# A minibinder against an eL8/eL30 family protein from Bacilli

The target is a ribosomal protein eL8/eL30/eS12/Gadd45 domain-containing protein from Bacilli, and the sequence used here may be a single domain of it. The binding site lies across a helix near its N-terminus, a helix near its C-terminus and the adjoining loops.

Target sequence: MNRTKALNMLGLAMRAGKLVTGEEMTLKEIRNEKAALIILASDAGKNTQKKIKDKSSYYEIPLLDAFSTDEISAAIGKPRMVIGILDQGFARKVQELILG

Starting design, a 94-residue minibinder: STKKKLREYKKETKDLAKRIKKANKKEAEEIKKETVELFKAIKSAISGDPRLDAYVVMLEGLIDNAEDAREKSTMLSVMKVMVQLIDKALAALN

This is the structural model for those sequences.
Amino acid sequence: MNRTKALNMLGLAMRAGKLVTGEEMTLKEIRNEKAALIILASDAGKNTQKKIKDKSSYYEIPLLDAFSTDEISAAIGKPRMVIGILDQGFARKVQELILG
Amino acid sequence: STKKKLREYKKETKDLAKRIKKANKKEAEEIKKETVELFKAIKSAISGDPRLDAYVVMLEGLIDNAEDAREKSTMLSVMKVMVQLIDKALAALN
């Protein structure tokens, strides 16, 4: 598991225009089956956690909750608890860096 | 000079992006290999200058994505970010 490299990949995906950020926009891309990976802050509130995890399960989109709000926000340059990666290659690399 | 190399590498990155848009599967794999080699050359050219350390880290991430890419969209995305990186590196050298 390489947390630093995975967080850097979130920043690269943001620069590439391949992230959606925020709960509402991420839920939209989950429902449209455009999200390849969901990143959910480990310290998000219970209601947010349940809502996002339920949609991840229903639409069968992978989810990682290994990062805090502060870590996600620093990586992408804006305060966010929920983001979606829209590119399969970036999503695959982040999963490999976290899950091994 | 480093600036001259970076300007040349920027042109090469843009040319590879044009080529991969038109490529079939076999051609895209060859272009991917060329892109990885180019990105490694860029990393070598900017390594060792403290003004550019942050860009070396970004570049390592781009190489990792390019090596593992299976999709043209991923390759185009890494090339887009590389062009942005080169522009920032050139500005930092002024």

All structures and outcomes here come from computational prediction, and none has been tested in the lab.

The site combines the target's nonpolar M9, L12, A16 and F90 with its charged R15, D87, R92, K93 and E96. The binder meets it with helix 3, helix 4 and the loop between them. Each variant makes one substitution in the working design, meaning the best design so far, and is compared with it.

## The binder's loop and helix 4

E71R reverses the charge of a binder loop residue that forms a salt bridge with target R92. The variant is predicted to bind much more weakly, and E71 stays. No reliable pose emerges, so the new contacts are unknown, but an arginine here probably turns attraction to R92 into repulsion.

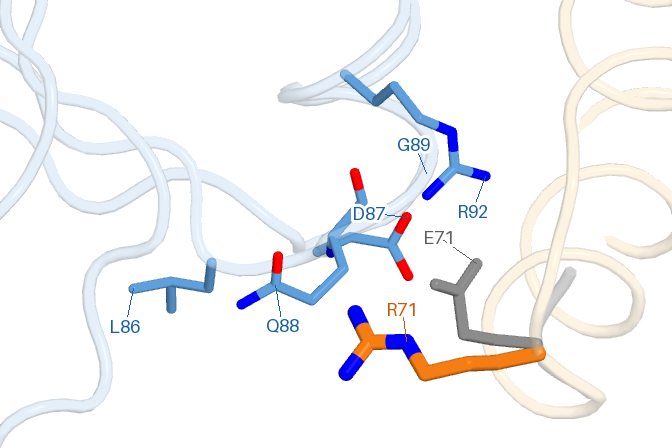
E71R laid onto the working design's pose, with the old side chain in gray, the new one in orange and target L86, D87, Q88, G89 and R92 in blue. The close-ups each come from a single predicted structure, whose polar contacts are dashed; a bond that most other predictions lack is treated as absent in the text.

V78M lengthens a side chain on binder helix 4 that rests against target F90. The substitution is predicted to destabilize the complex severely and is dropped. The binder can no longer be placed with confidence. Methionine is also nonpolar, so the likely difficulty is fitting a longer chain where a compact valine sat.

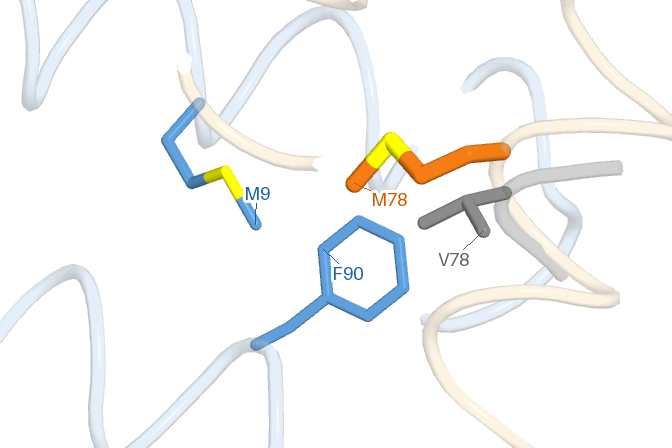
V78M with target M9 and F90.

Also on helix 4, K80T replaces a lysine that only grazes target R15 and A16. This variant is predicted to bind far more weakly, so the lysine remains. Its pose is uncertain, and the slight contacts of the old residue do not explain so large a loss.

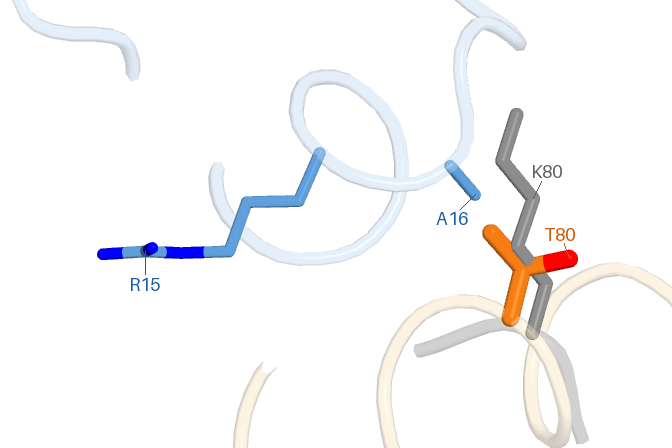
K80T beside target R15 and A16.

In the binder's loop, R70I removes an arginine that lies against target R92, where like charges come close together. The substitution is predicted to destabilize the complex greatly and is not kept. There is no dependable pose to inspect. The arginine's packing, or its suitability for a loop near solvent, may outweigh any repulsion.

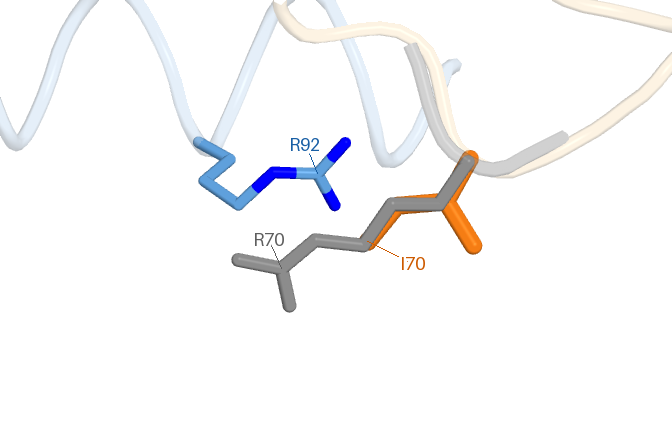
R70I laid onto the working design's pose, next to target R92.

V81Y puts an aromatic ring on binder helix 4, where valine nestles against target R15 and A16. The variant is predicted to bind much more weakly than the working design, which keeps V81. With no well-defined complex to show new contacts, a plausible reading is that tyrosine is too bulky for this close approach.

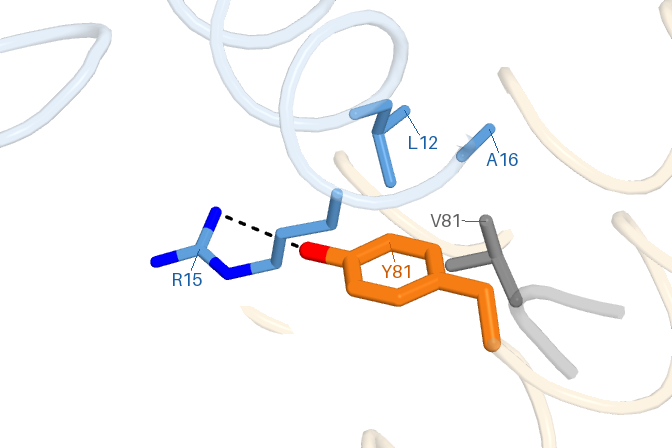
V81Y with target L12, R15 and A16.

## Acidic residues near target R92 and K93

D64F exchanges an aspartate on binder helix 3, in only glancing contact with target K5, M9 and K93, for phenylalanine. It is predicted to destabilize the complex sharply and is set aside. The binder's position becomes uncertain. A negative charge may be useful near these lysines even without close contact, or the ring may simply not fit.

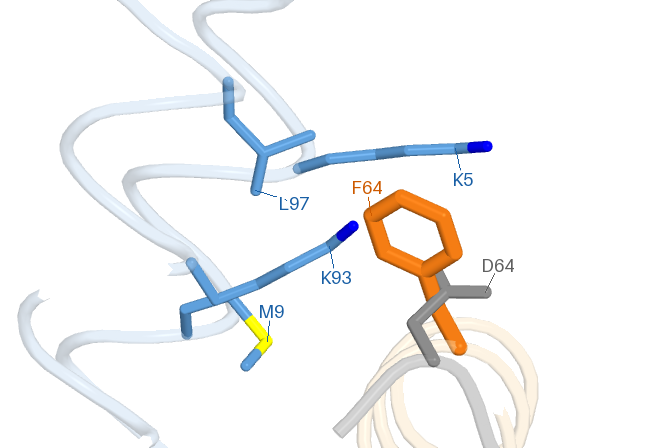
D64F among target K5, M9, K93 and L97.

E71D keeps the charge of the binder glutamate that pairs with target R92 but shortens it by one methylene group. The variant is predicted to bind far more weakly, leaving the starting design in place. It yields no trustworthy pose. Taken with E71R, the result suggests that this position needs both the negative charge and the reach of glutamate.

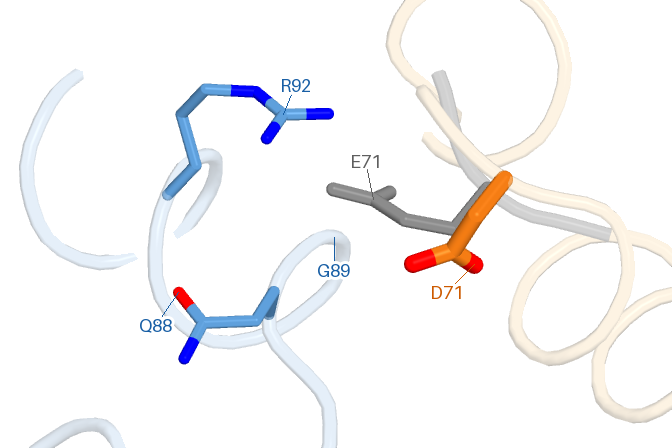
E71D laid onto the working design's pose, near target Q88, G89 and R92.

## Helix 4 opposite target R15

K88E reverses the charge of a lysine on binder helix 4 that sits close to the similarly charged target R15. This variant is predicted to bind much more tightly and becomes the working design. The new E88 forms a salt bridge with R15. Relief of the repulsion probably helps, and the new attraction may add to it, though this substitution alone cannot separate the two.

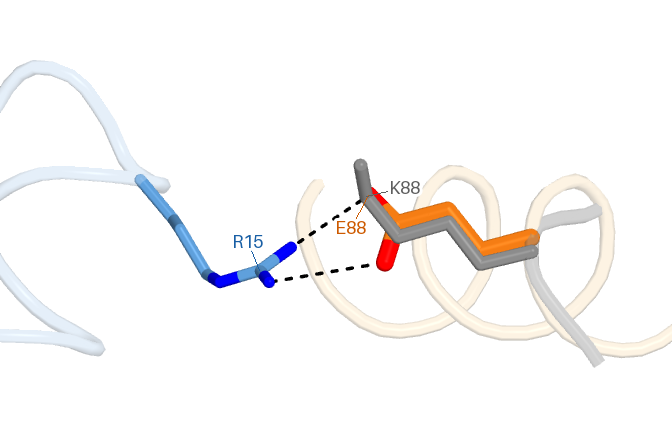
K88E opposite target R15.

With E88 in place, V81W substitutes tryptophan for the binder valine that touches target R15 and A16. The change is predicted to destabilize the complex severely and is discarded. No convincing bound arrangement remains. As with tyrosine, a large ring probably keeps helix 4 from settling against the target.

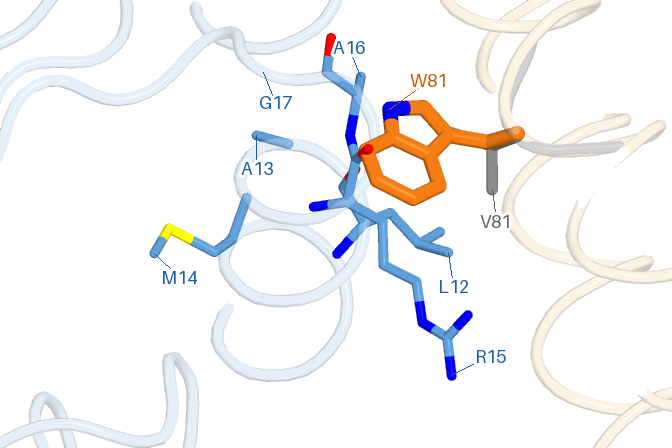
V81W laid onto the working design's pose, with target residues L12 through G17.

## Helix 2 and the patch around target F90

F39L alters binder helix 2, at a phenylalanine that has no consistent contact with the target. The variant is predicted to bind more tightly, and L39 is carried forward. Leucine makes no lasting target contact either, but binder D64 now leans on target K93, and binder T74 meets target F90 while binder V78 loses touch with it. Repacking within the binder may adjust the interface helices, although the contacts do not establish a cause.

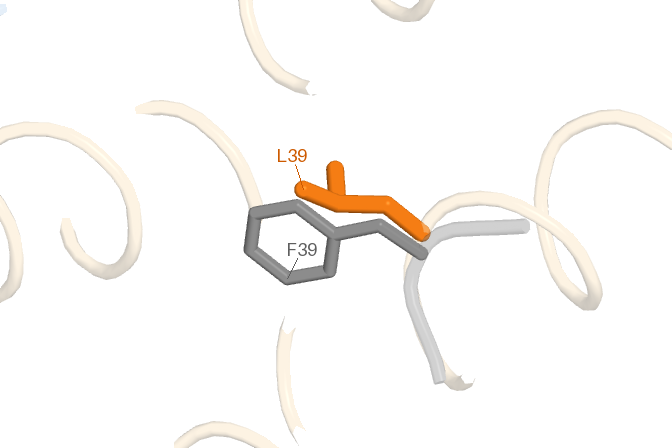
F39L, with no target residue near enough to be drawn.

On binder helix 3, N65L replaces an asparagine lying against target M9 and F90. The substitution is predicted to stabilize the complex and joins the working design. Leucine touches the same residues, and its hydrocarbon side chain probably suits them better than a polar amide that is costly to bury. Nearby, binder D68 shifts its salt bridge from target K93 to R92, binder S73 gains a hydrogen bond to target D87, and binder T74 leaves target F90.

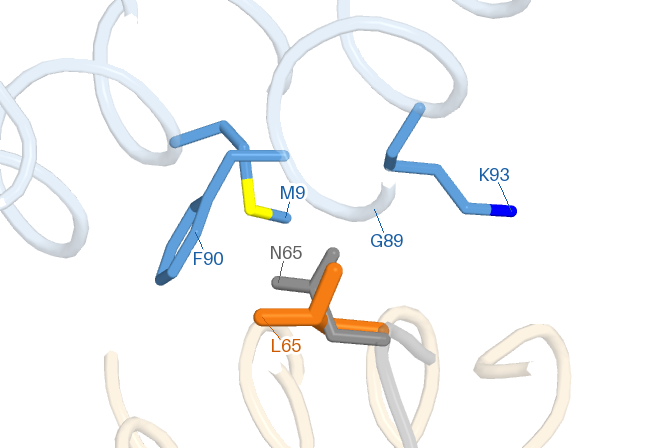
N65L with target M9, G89, F90 and K93.

T74Y enlarges a threonine on binder helix 4 that hydrogen bonds to target D87 and to the backbone of target G89, against which it also sits. The variant is predicted to bind much more weakly, so T74 is retained. Tyrosine contacts target G89 and F90 but makes neither hydrogen bond. Binder D64 loses its packing and salt bridge with target K93, and binder D68 loses its backbone hydrogen bond to target R92. Binder L65 and D68 gain interactions with K93, and binder V57 with target N8, but these apparently cannot make up for the polar network that a small threonine allows.

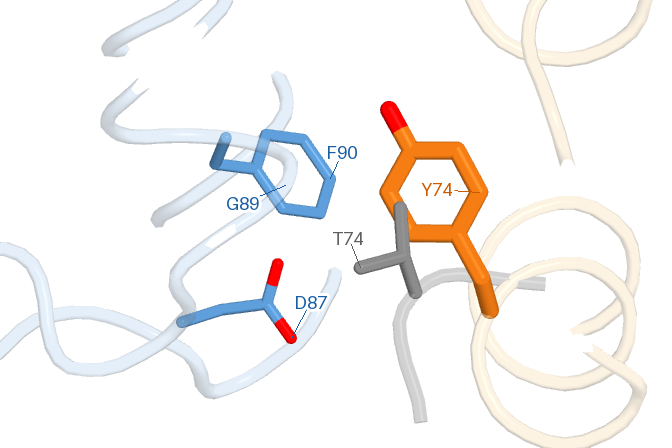
T74Y with target D87, G89 and F90.

## Along the target helix from N8 to A16

V81I adds one carbon to the binder valine that lies against target R15 and A16. The variant is predicted to bind about as tightly as the working design, and valine stays. Isoleucine keeps these contacts and also reaches target L12. There seems to be room for a slightly larger aliphatic side chain, with no clear benefit from filling it.

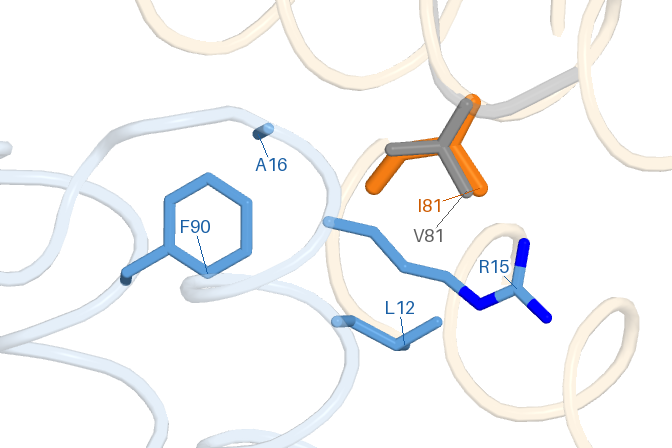
V81I with target L12, R15, A16 and F90.

V81W is now made in the design carrying L39 and L65, where binder V81 still meets target R15 and A16. It is again predicted to destabilize the complex greatly and is not adopted. The bound position is unresolved, which supports the inference that aromatic side chains are too large here.

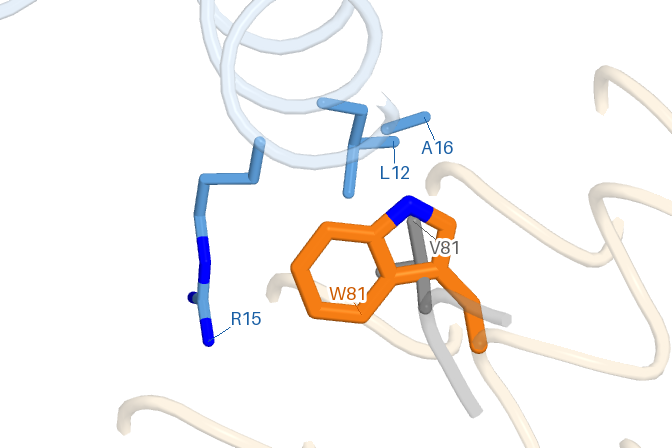
V81W beside target L12, R15 and A16.

K80T is also repeated in this background, where the binder lysine now touches target A16 and hydrogen bonds to its backbone. Predicted binding is essentially unchanged, and K80 remains. Threonine has no persistent contact with the target, so the lysine's interactions appear dispensable here. The contrast with the starting design suggests that an interface with more support elsewhere can absorb this change.

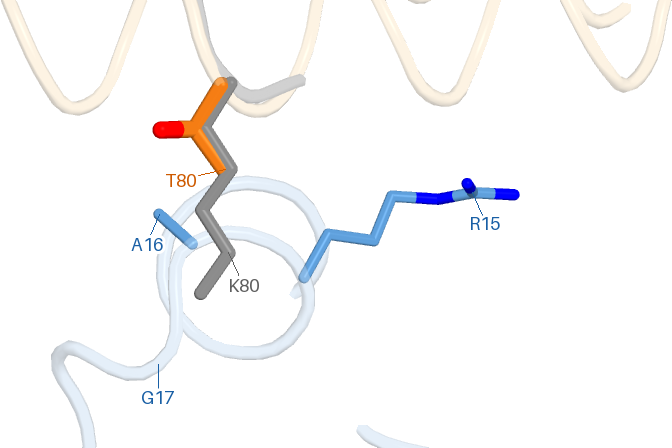
K80T with target R15, A16 and G17.

V57L extends a valine on binder helix 3 that just brushes target N8. The substitution is predicted to leave the stability of the complex about the same and is not carried forward. L57 makes a backbone hydrogen bond to N8. Valine makes this bond in the T74Y variant, so it probably reflects a small shift in position more than a need for leucine.

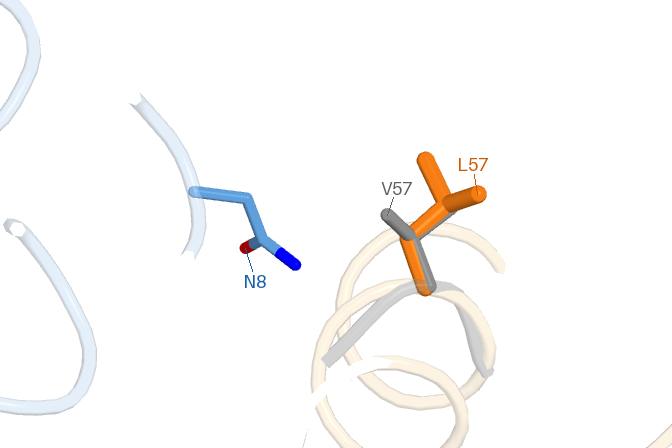
V57L next to target N8.

E88W replaces the binder glutamate that forms a salt bridge with target R15. The variant is predicted to bind about as tightly as before, and the working design keeps E88. Tryptophan lies against R15, as aromatic rings often do with arginine. That packing may compensate for the salt bridge, or much of the gain from K88E may come simply from removing the lysine.

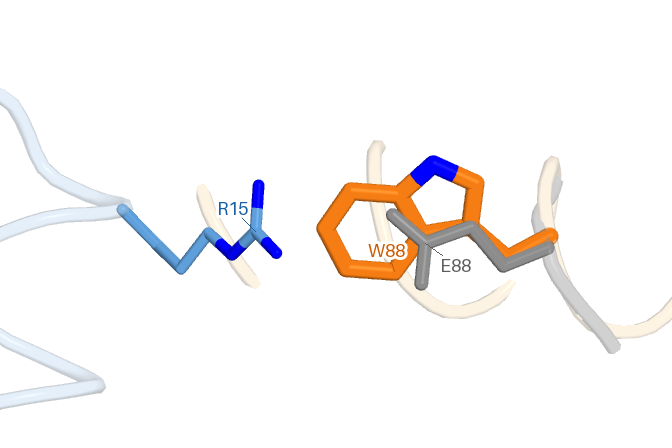
E88W opposite target R15.

## The interface as a whole

The best design overall carries F39L, N65L and K88E. It is predicted to bind much more tightly than the starting design, and its interface is modelled with confidence.

Final design: STKKKLREYKKETKDLAKRIKKANKKEAEEIKKETVELLKAIKSAISGDPRLDAYVVMLEGLIDLAEDAREKSTMLSVMKVMVQLIDEALAALN

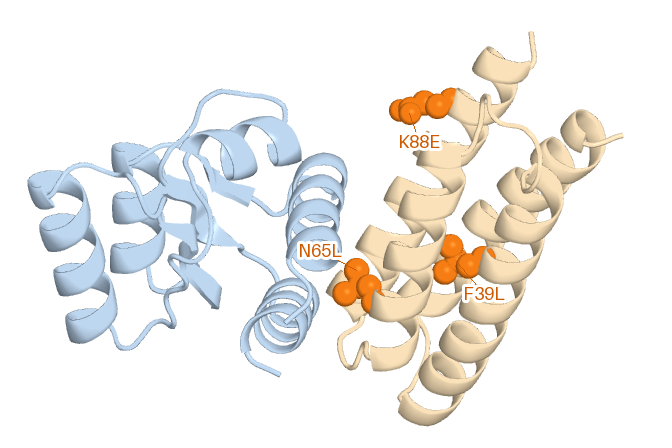
The final complex, with the target in pale blue, the binder in pale orange and the side chains changed by F39L, N65L and K88E as orange spheres.

The predictions favor a nonpolar center built from side chains of modest size. Binder M58 and L62 cover target L12, and leucine is preferred to asparagine at binder position 65, against target M9 and F90. Binder position 81 takes valine or isoleucine beside target R15 and A16. Away from the interface, leucine is favored over phenylalanine at binder position 39.

Around that center, the predictions favor acidic binder residues facing the target's basic ones: D64 at target K93, D68 and E71 at target R92, and E88 at target R15, where tryptophan does about as well. The small hydroxyl side chains of binder S73 and T74 supply hydrogen bonds to target D87.

The binder choices to avoid are lysine at 88, aromatic rings at 64, 74 and 81, methionine at 78, and a shorter or positively charged side chain at 71. Removing a like charge is not always favored, as R70I shows, and the predicted cost of a substitution such as K80T can depend on the rest of the design.